Q: The target is a bacterial protein-serine/threonine phosphatase, or possibly one domain of it: MAIRYEDVTESVMEMFRKVKSQHFQELKNAKIRVLFDLKKRKSGGRIVVGRILKANDLVKHLTKNANAEEGYDFIITLDKKCWDHVTDEDREKILRHELRHVSFDIEADDNPYKLVNHSILDFYEEVEMNQNDPRWRERVATLTEDIYEQEKEARLEKKKKARS

The starting design is a 77-residue minibinder: DDDDDDLDELKEFFSPDAFDLLMEFLDDDDFNRFKQFKDFSPKERREFLEEKAEEMAQLLGLSPAKKEELKRRLFGQ

How does it sit on the target?

A: These structures and binding effects are predictions rather than measurements, and could be mistaken. From the binder's helix 4, Q58 hydrogen-bonds to the backbone of target A2, R4 and Y5, while L59 rests against target strand residues Y5, L35 and I75. Binder D27 and E55 form salt bridges with target R4, and the binder stretch from F25 to D28 follows the target loop from R41 to G45. Helices 2 and 5, along with binder L60 and L62, gather around a target helix bearing L58, V59 and L62.

Q: Take the best design so far as the parent of each mutant. Gain, loss or no change from Q58D/L60R?

A: A large predicted loss. Both substitutions lie in helix 4, where the parent's Q58 bonds to the target's N-terminal backbone and L60 lies against target V59 and T63. The mutant cannot be placed reliably, so its contacts are unknown. Aspartate is shorter than glutamine and lacks its amide donor, and arginine brings charge to a largely nonpolar patch. Either could be responsible.

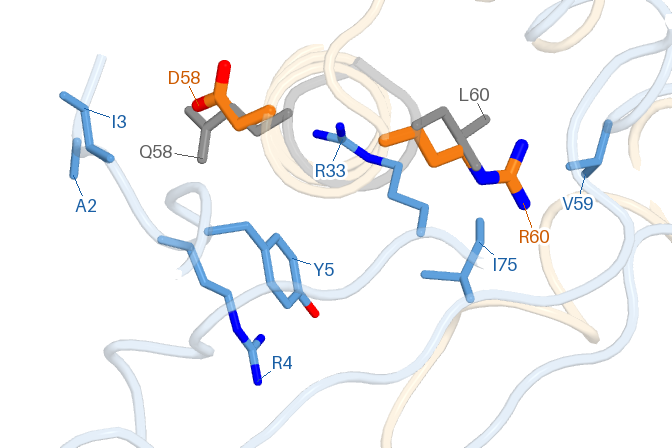
Q58D/L60R is overlaid on the parent's pose near target A2 to Y5, R33 and V59, with old side chains gray, new ones orange and target residues blue. Only one of the repeated predictions is pictured each time, with dashes for its possible hydrogen bonds; the discussion ignores those that don't recur across predictions.

Q: How does L26M alter the way the binder recognises the target?

A: Predicted recognition is essentially unchanged, so the parent stays. This loop residue hydrogen-bonds to target R41 through its backbone, which methionine does just as leucine did. That probably explains why the swap matters so little.

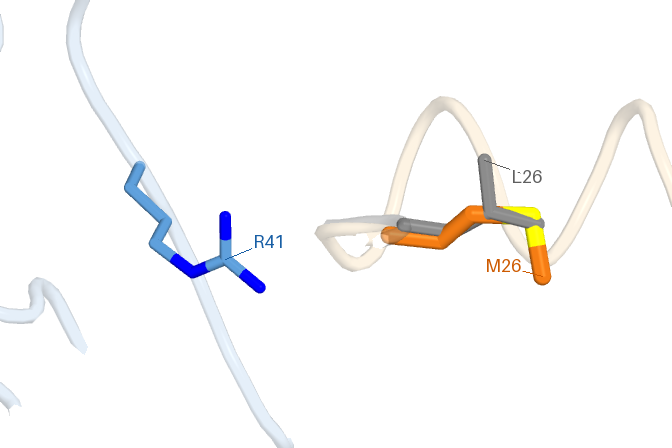
L26M is shown beside target R41.

Q: If D27E/E54R were built, would it beat the parent at binding the target?

A: Probably not; it is predicted to fall short. In the binder's loop, E27 keeps the salt bridge to target R4 and the contact with R41, and adds a bridge to K39. In helix 4, E54 lay against target M1, whereas R54 only grazes A2. Losing that contact, or adding positive charge near a basic part of the target, may outweigh the new bridge, though the two substitutions cannot be judged separately.

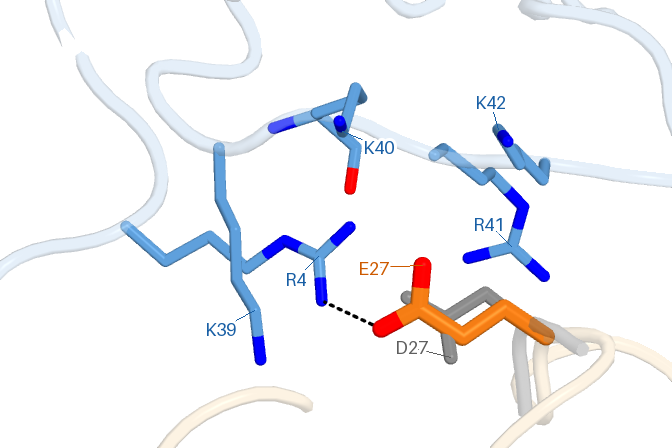
D27E is shown with target R4 and K39 to K42.

Q: Evaluate K66R: better binder, worse binder, or equivalent?

A: Equivalent, by prediction. In helix 5, arginine keeps lysine's contact with target L62 and adds a hydrogen bond to target H61. Such a bond may do little more than replace one with water. K66 stays.

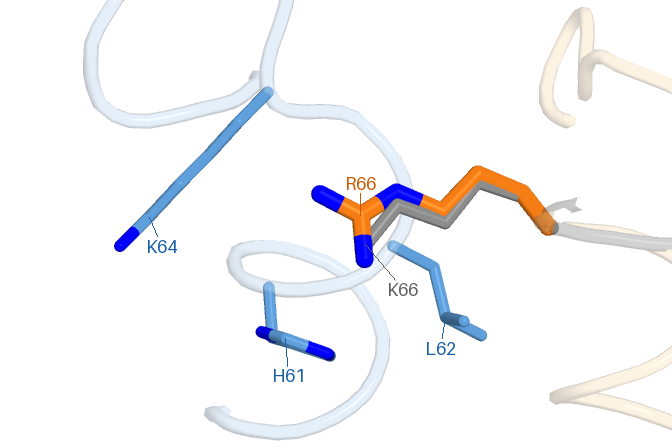
K66R is shown with target H61, L62 and K64.

Q: Gain, loss or no change from D20E?

A: No real change is predicted. D20, in helix 2, only skims target N56, and the longer glutamate settles against it. The charge is the same, and the added contact seems too modest to matter.

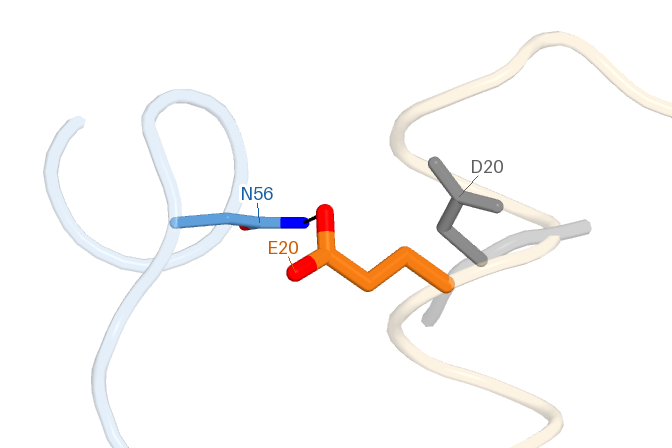
D20E is shown next to target N56.

Q: What does L26A/L59Q do to recognition of the target?

A: Modelled recognition worsens. Binder A26 keeps the backbone bond to target R41. In helix 4, Q59 gives up leucine's contacts with target L35 and I75, hydrogen-bonds to Y5 and R51, and touches T77. Nearby, binder F25 shifts from target Y5 to L53, and binder Q58 loses target I3. A polar amide in a hydrophobic site is the likelier culprit, although the alanine may contribute.

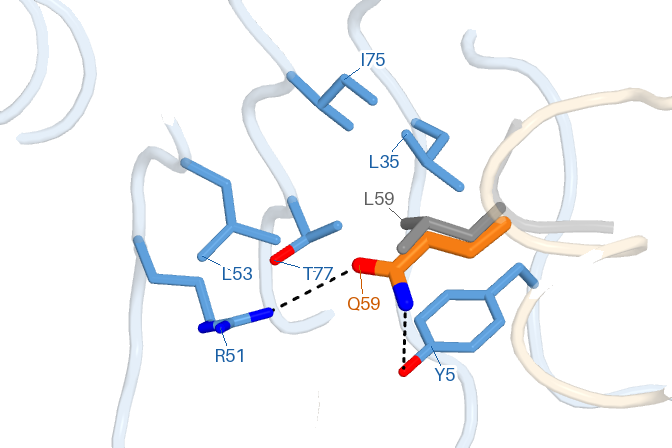
L59Q is shown among target Y5, L35, R51, L53, I75 and T77.

Q: Would a D17N/E24I mutant outdo the parent at binding?

A: Probably not; they are expected to be even. Both positions are in helix 2. N17 still leans on target L58 and gains a bond from its backbone to N56. I24 retains the contact with target L53 and its own backbone bond to R51, adding another to R41. Neither negative charge appears essential, unless the substitutions offset each other.

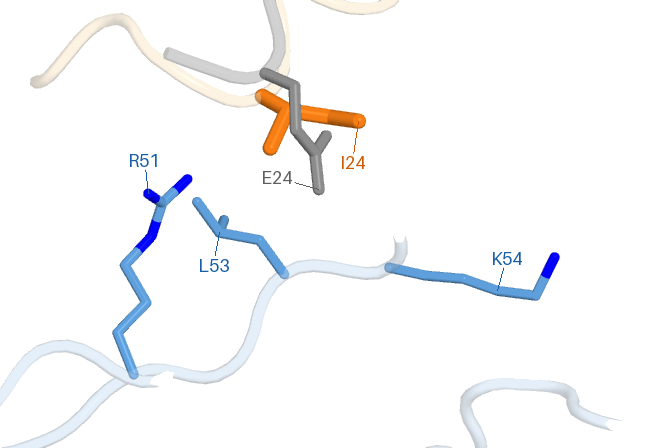
E24I is shown with target R51, L53 and K54.

Q: How does E24A/L70Y rate: better, worse or equivalent?

A: Equivalent in predicted binding. A24 keeps its backbone bond to target R51 but no longer reaches L53. In helix 5, Y70 spans target L58 and L62, where leucine met only L62. A small loss and a small gain may cancel, or neither may matter much. The starting design remains the parent.

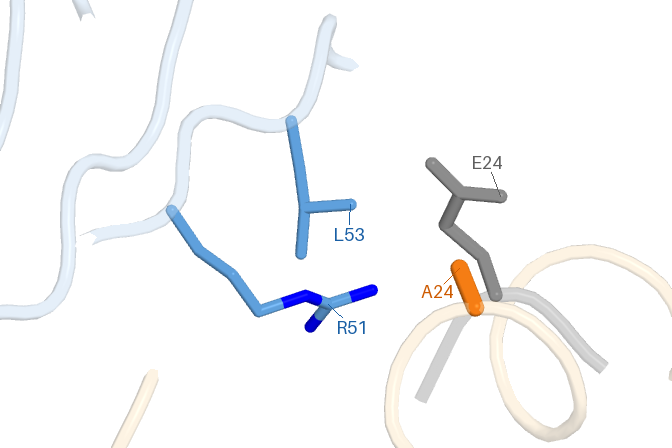
E24A is shown beside target R51 and L53.

Q: Is D28W/Q58F a gain, a loss or no change?

A: A large loss in predicted binding. The parent's D28, in helix 3, pairs backbone to backbone with target K42, and its carboxylate bonds to the backbone of G44 and G45. Tryptophan merely brushes K42. Binder F58 lies against target Y5 and E6, but its ring cannot make glutamine's hydrogen bonds to A2, R4 and Y5. The salt bridge from binder E55 to target R4 also goes. Aromatic bulk seems a poor replacement for polar groups fitted to exposed backbone.

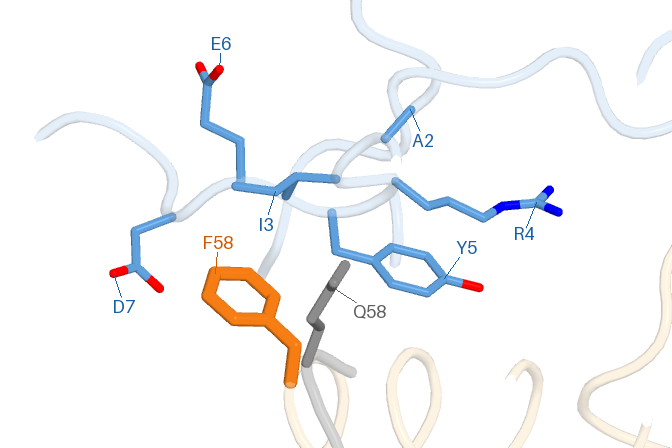
Q58F is shown along target A2 to D7.

Q: How does D28E/Q58W change recognition?

A: It is predicted to worsen. E28 keeps the charge but hardly reaches target K42, suggesting that this loop suits aspartate's length. W58 touches target Y5 and bonds to its backbone, but loses the bonds to A2 and R4. Binder E55 again loses its salt bridge, and binder L59 loses target L35. Tryptophan's ring NH can donate a hydrogen bond, which might help explain a milder drop than with phenylalanine, but position 28 differs too.

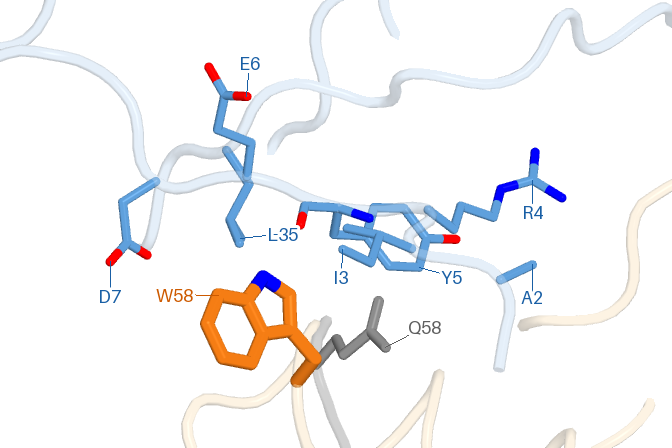
Q58W is shown with target A2 to D7 and L35.

Q: Assuming E24Q/K71I were built, would it bind better than the parent?

A: Most likely yes, by prediction, and it becomes the new parent. Q24 keeps the contacts with target R51 and L53 and adds a hydrogen bond to the backbone of K54, plausibly because an amide can donate where a carboxylate cannot. Along the same helix, binder D17 gains a bond to the backbone of target L58, and binder D20 gains one to N56. Position 71, in helix 5, has no stable target contact before or after. The contacts point toward Q24, but an indirect effect of I71 remains possible.

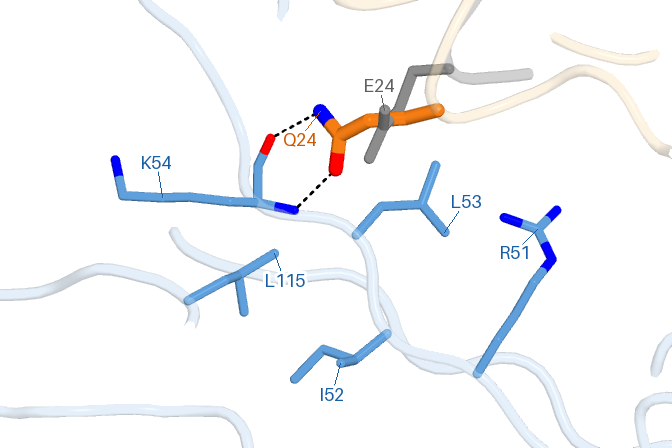
E24Q is shown with target R51 to K54 and L115.

Q: Evaluate A18V on this parent: better, worse or equivalent?

A: Equivalent, as modelled. Either side chain at this helix 2 position only grazes target L58, so the extra bulk apparently finds little to cover. Binder K66 picks up a hydrogen bond to target H61 without evident benefit, and A18 stays.

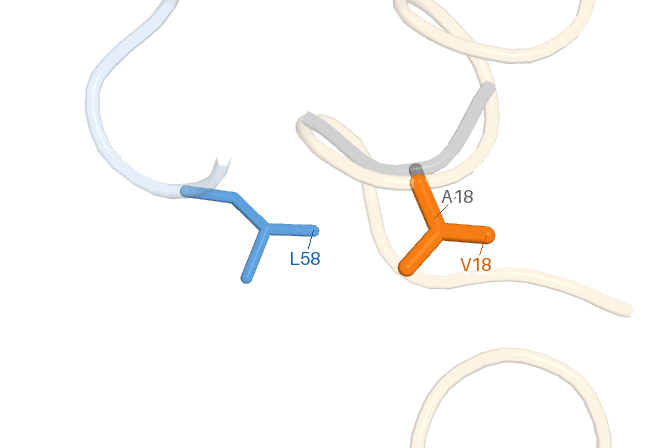
A18V is shown near target L58.

Q: Gain, loss or no change from D17I/L62K?

A: A large computed loss. I17 still touches target L58 but loses aspartate's hydrogen bonds with N56 and the L58 backbone. The bonds from binder D20 to target N56 and from binder Q24 to target K54 vanish as well. In the binder's loop, K62 stays against target L62 and bonds to its backbone. Binder K66 loses target L62, while binder L60 gains it and binder L74 reaches target L58. Disruption of the polar network along helix 2 is a plausible cause, as is placing lysine's charge beside a hydrophobic patch.

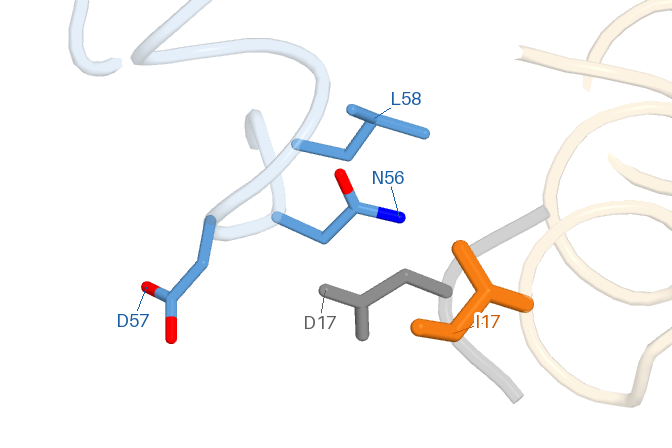
D17I is shown with target N56, D57 and L58.

Q: How does L59I affect recognition of the target?

A: Predicted recognition worsens, so leucine stays. Isoleucine keeps the contacts with target Y5, L35 and I75 and the backbone bond to R33, and even adds T77, so the contacts do not explain the drop. Branching close to the backbone may suit helix 4, or the shape of this site, less well.

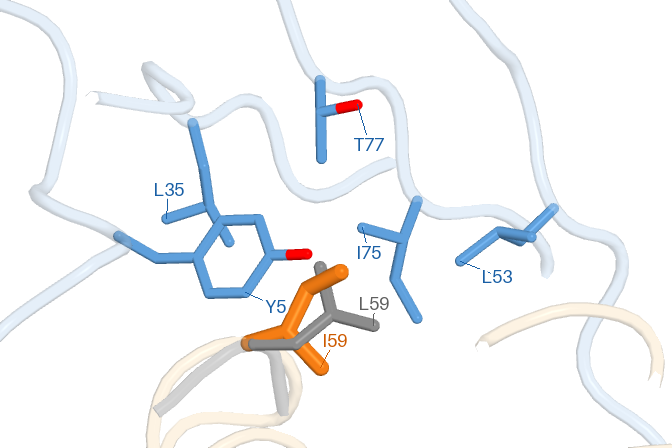
L59I is shown among target Y5, L35, L53, I75 and T77.

Q: If F25V were made, would it beat the parent at binding?

A: Most likely yes; it is predicted to bind better and is carried forward. At the end of helix 2, V25 keeps the backbone bond to target R41 but gives up phenylalanine's contact with Y5, and binder L59 loses target L35. Those losses do not account for a gain. Perhaps the smaller side chain relieves crowding.

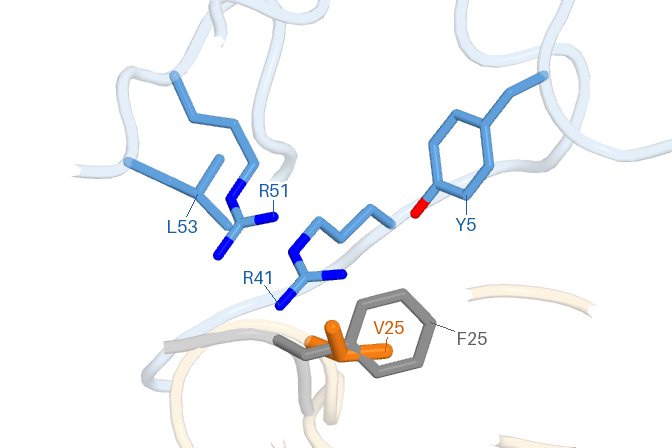
F25V is shown with target Y5, R41, R51 and L53.

Q: Which design comes out best overall?

A: The one carrying E24Q/F25V/K71I, which has a confidently modelled interface and is predicted to bind better than the start: DDDDDDLDELKEFFSPDAFDLLMQVLDDDDFNRFKQFKDFSPKERREFLEEKAEEMAQLLGLSPAKKEELIRRLFGQ

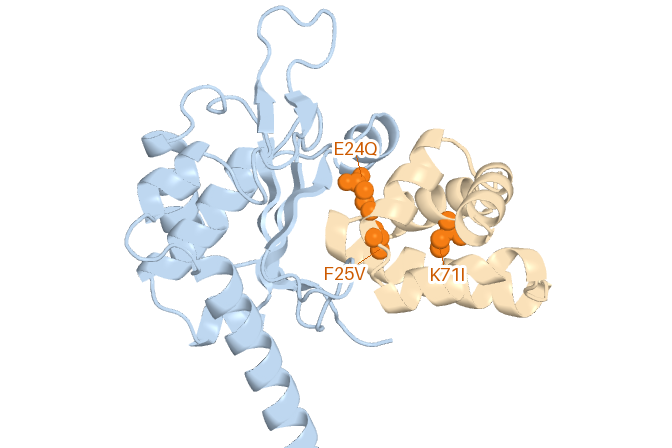
The final complex is shown with the target pale blue, the binder pale orange and the E24Q/F25V/K71I side chains as orange spheres.

Q: What does this target want from a binder?

A: The predictions favor polar side chains that fit the target's exposed backbone: binder Q58 at the N-terminal segment, D28 at the glycine-containing loop, and Q24 and D17 at target K54 and L58. That evidence comes from paired substitutions, so each residue's share is uncertain. Single substitutions support leucine over isoleucine at binder position 59 and valine over phenylalanine at 25.

The best design also keeps acidic D27 and E55 beside target R4, and its own L21, L60, L62 and L70 against the hydrophobic face of the target helix. Binder positions 20, 26 and 66 tolerate conservative swaps.

The predictions disfavor combinations that replace Q58, enlarge D28, make position 17 hydrophobic or 59 polar, or put positive charge at binder positions 54, 60 or 62. Here, a side chain's length, shape and hydrogen-bonding ability appear to matter more than simply adding contacts.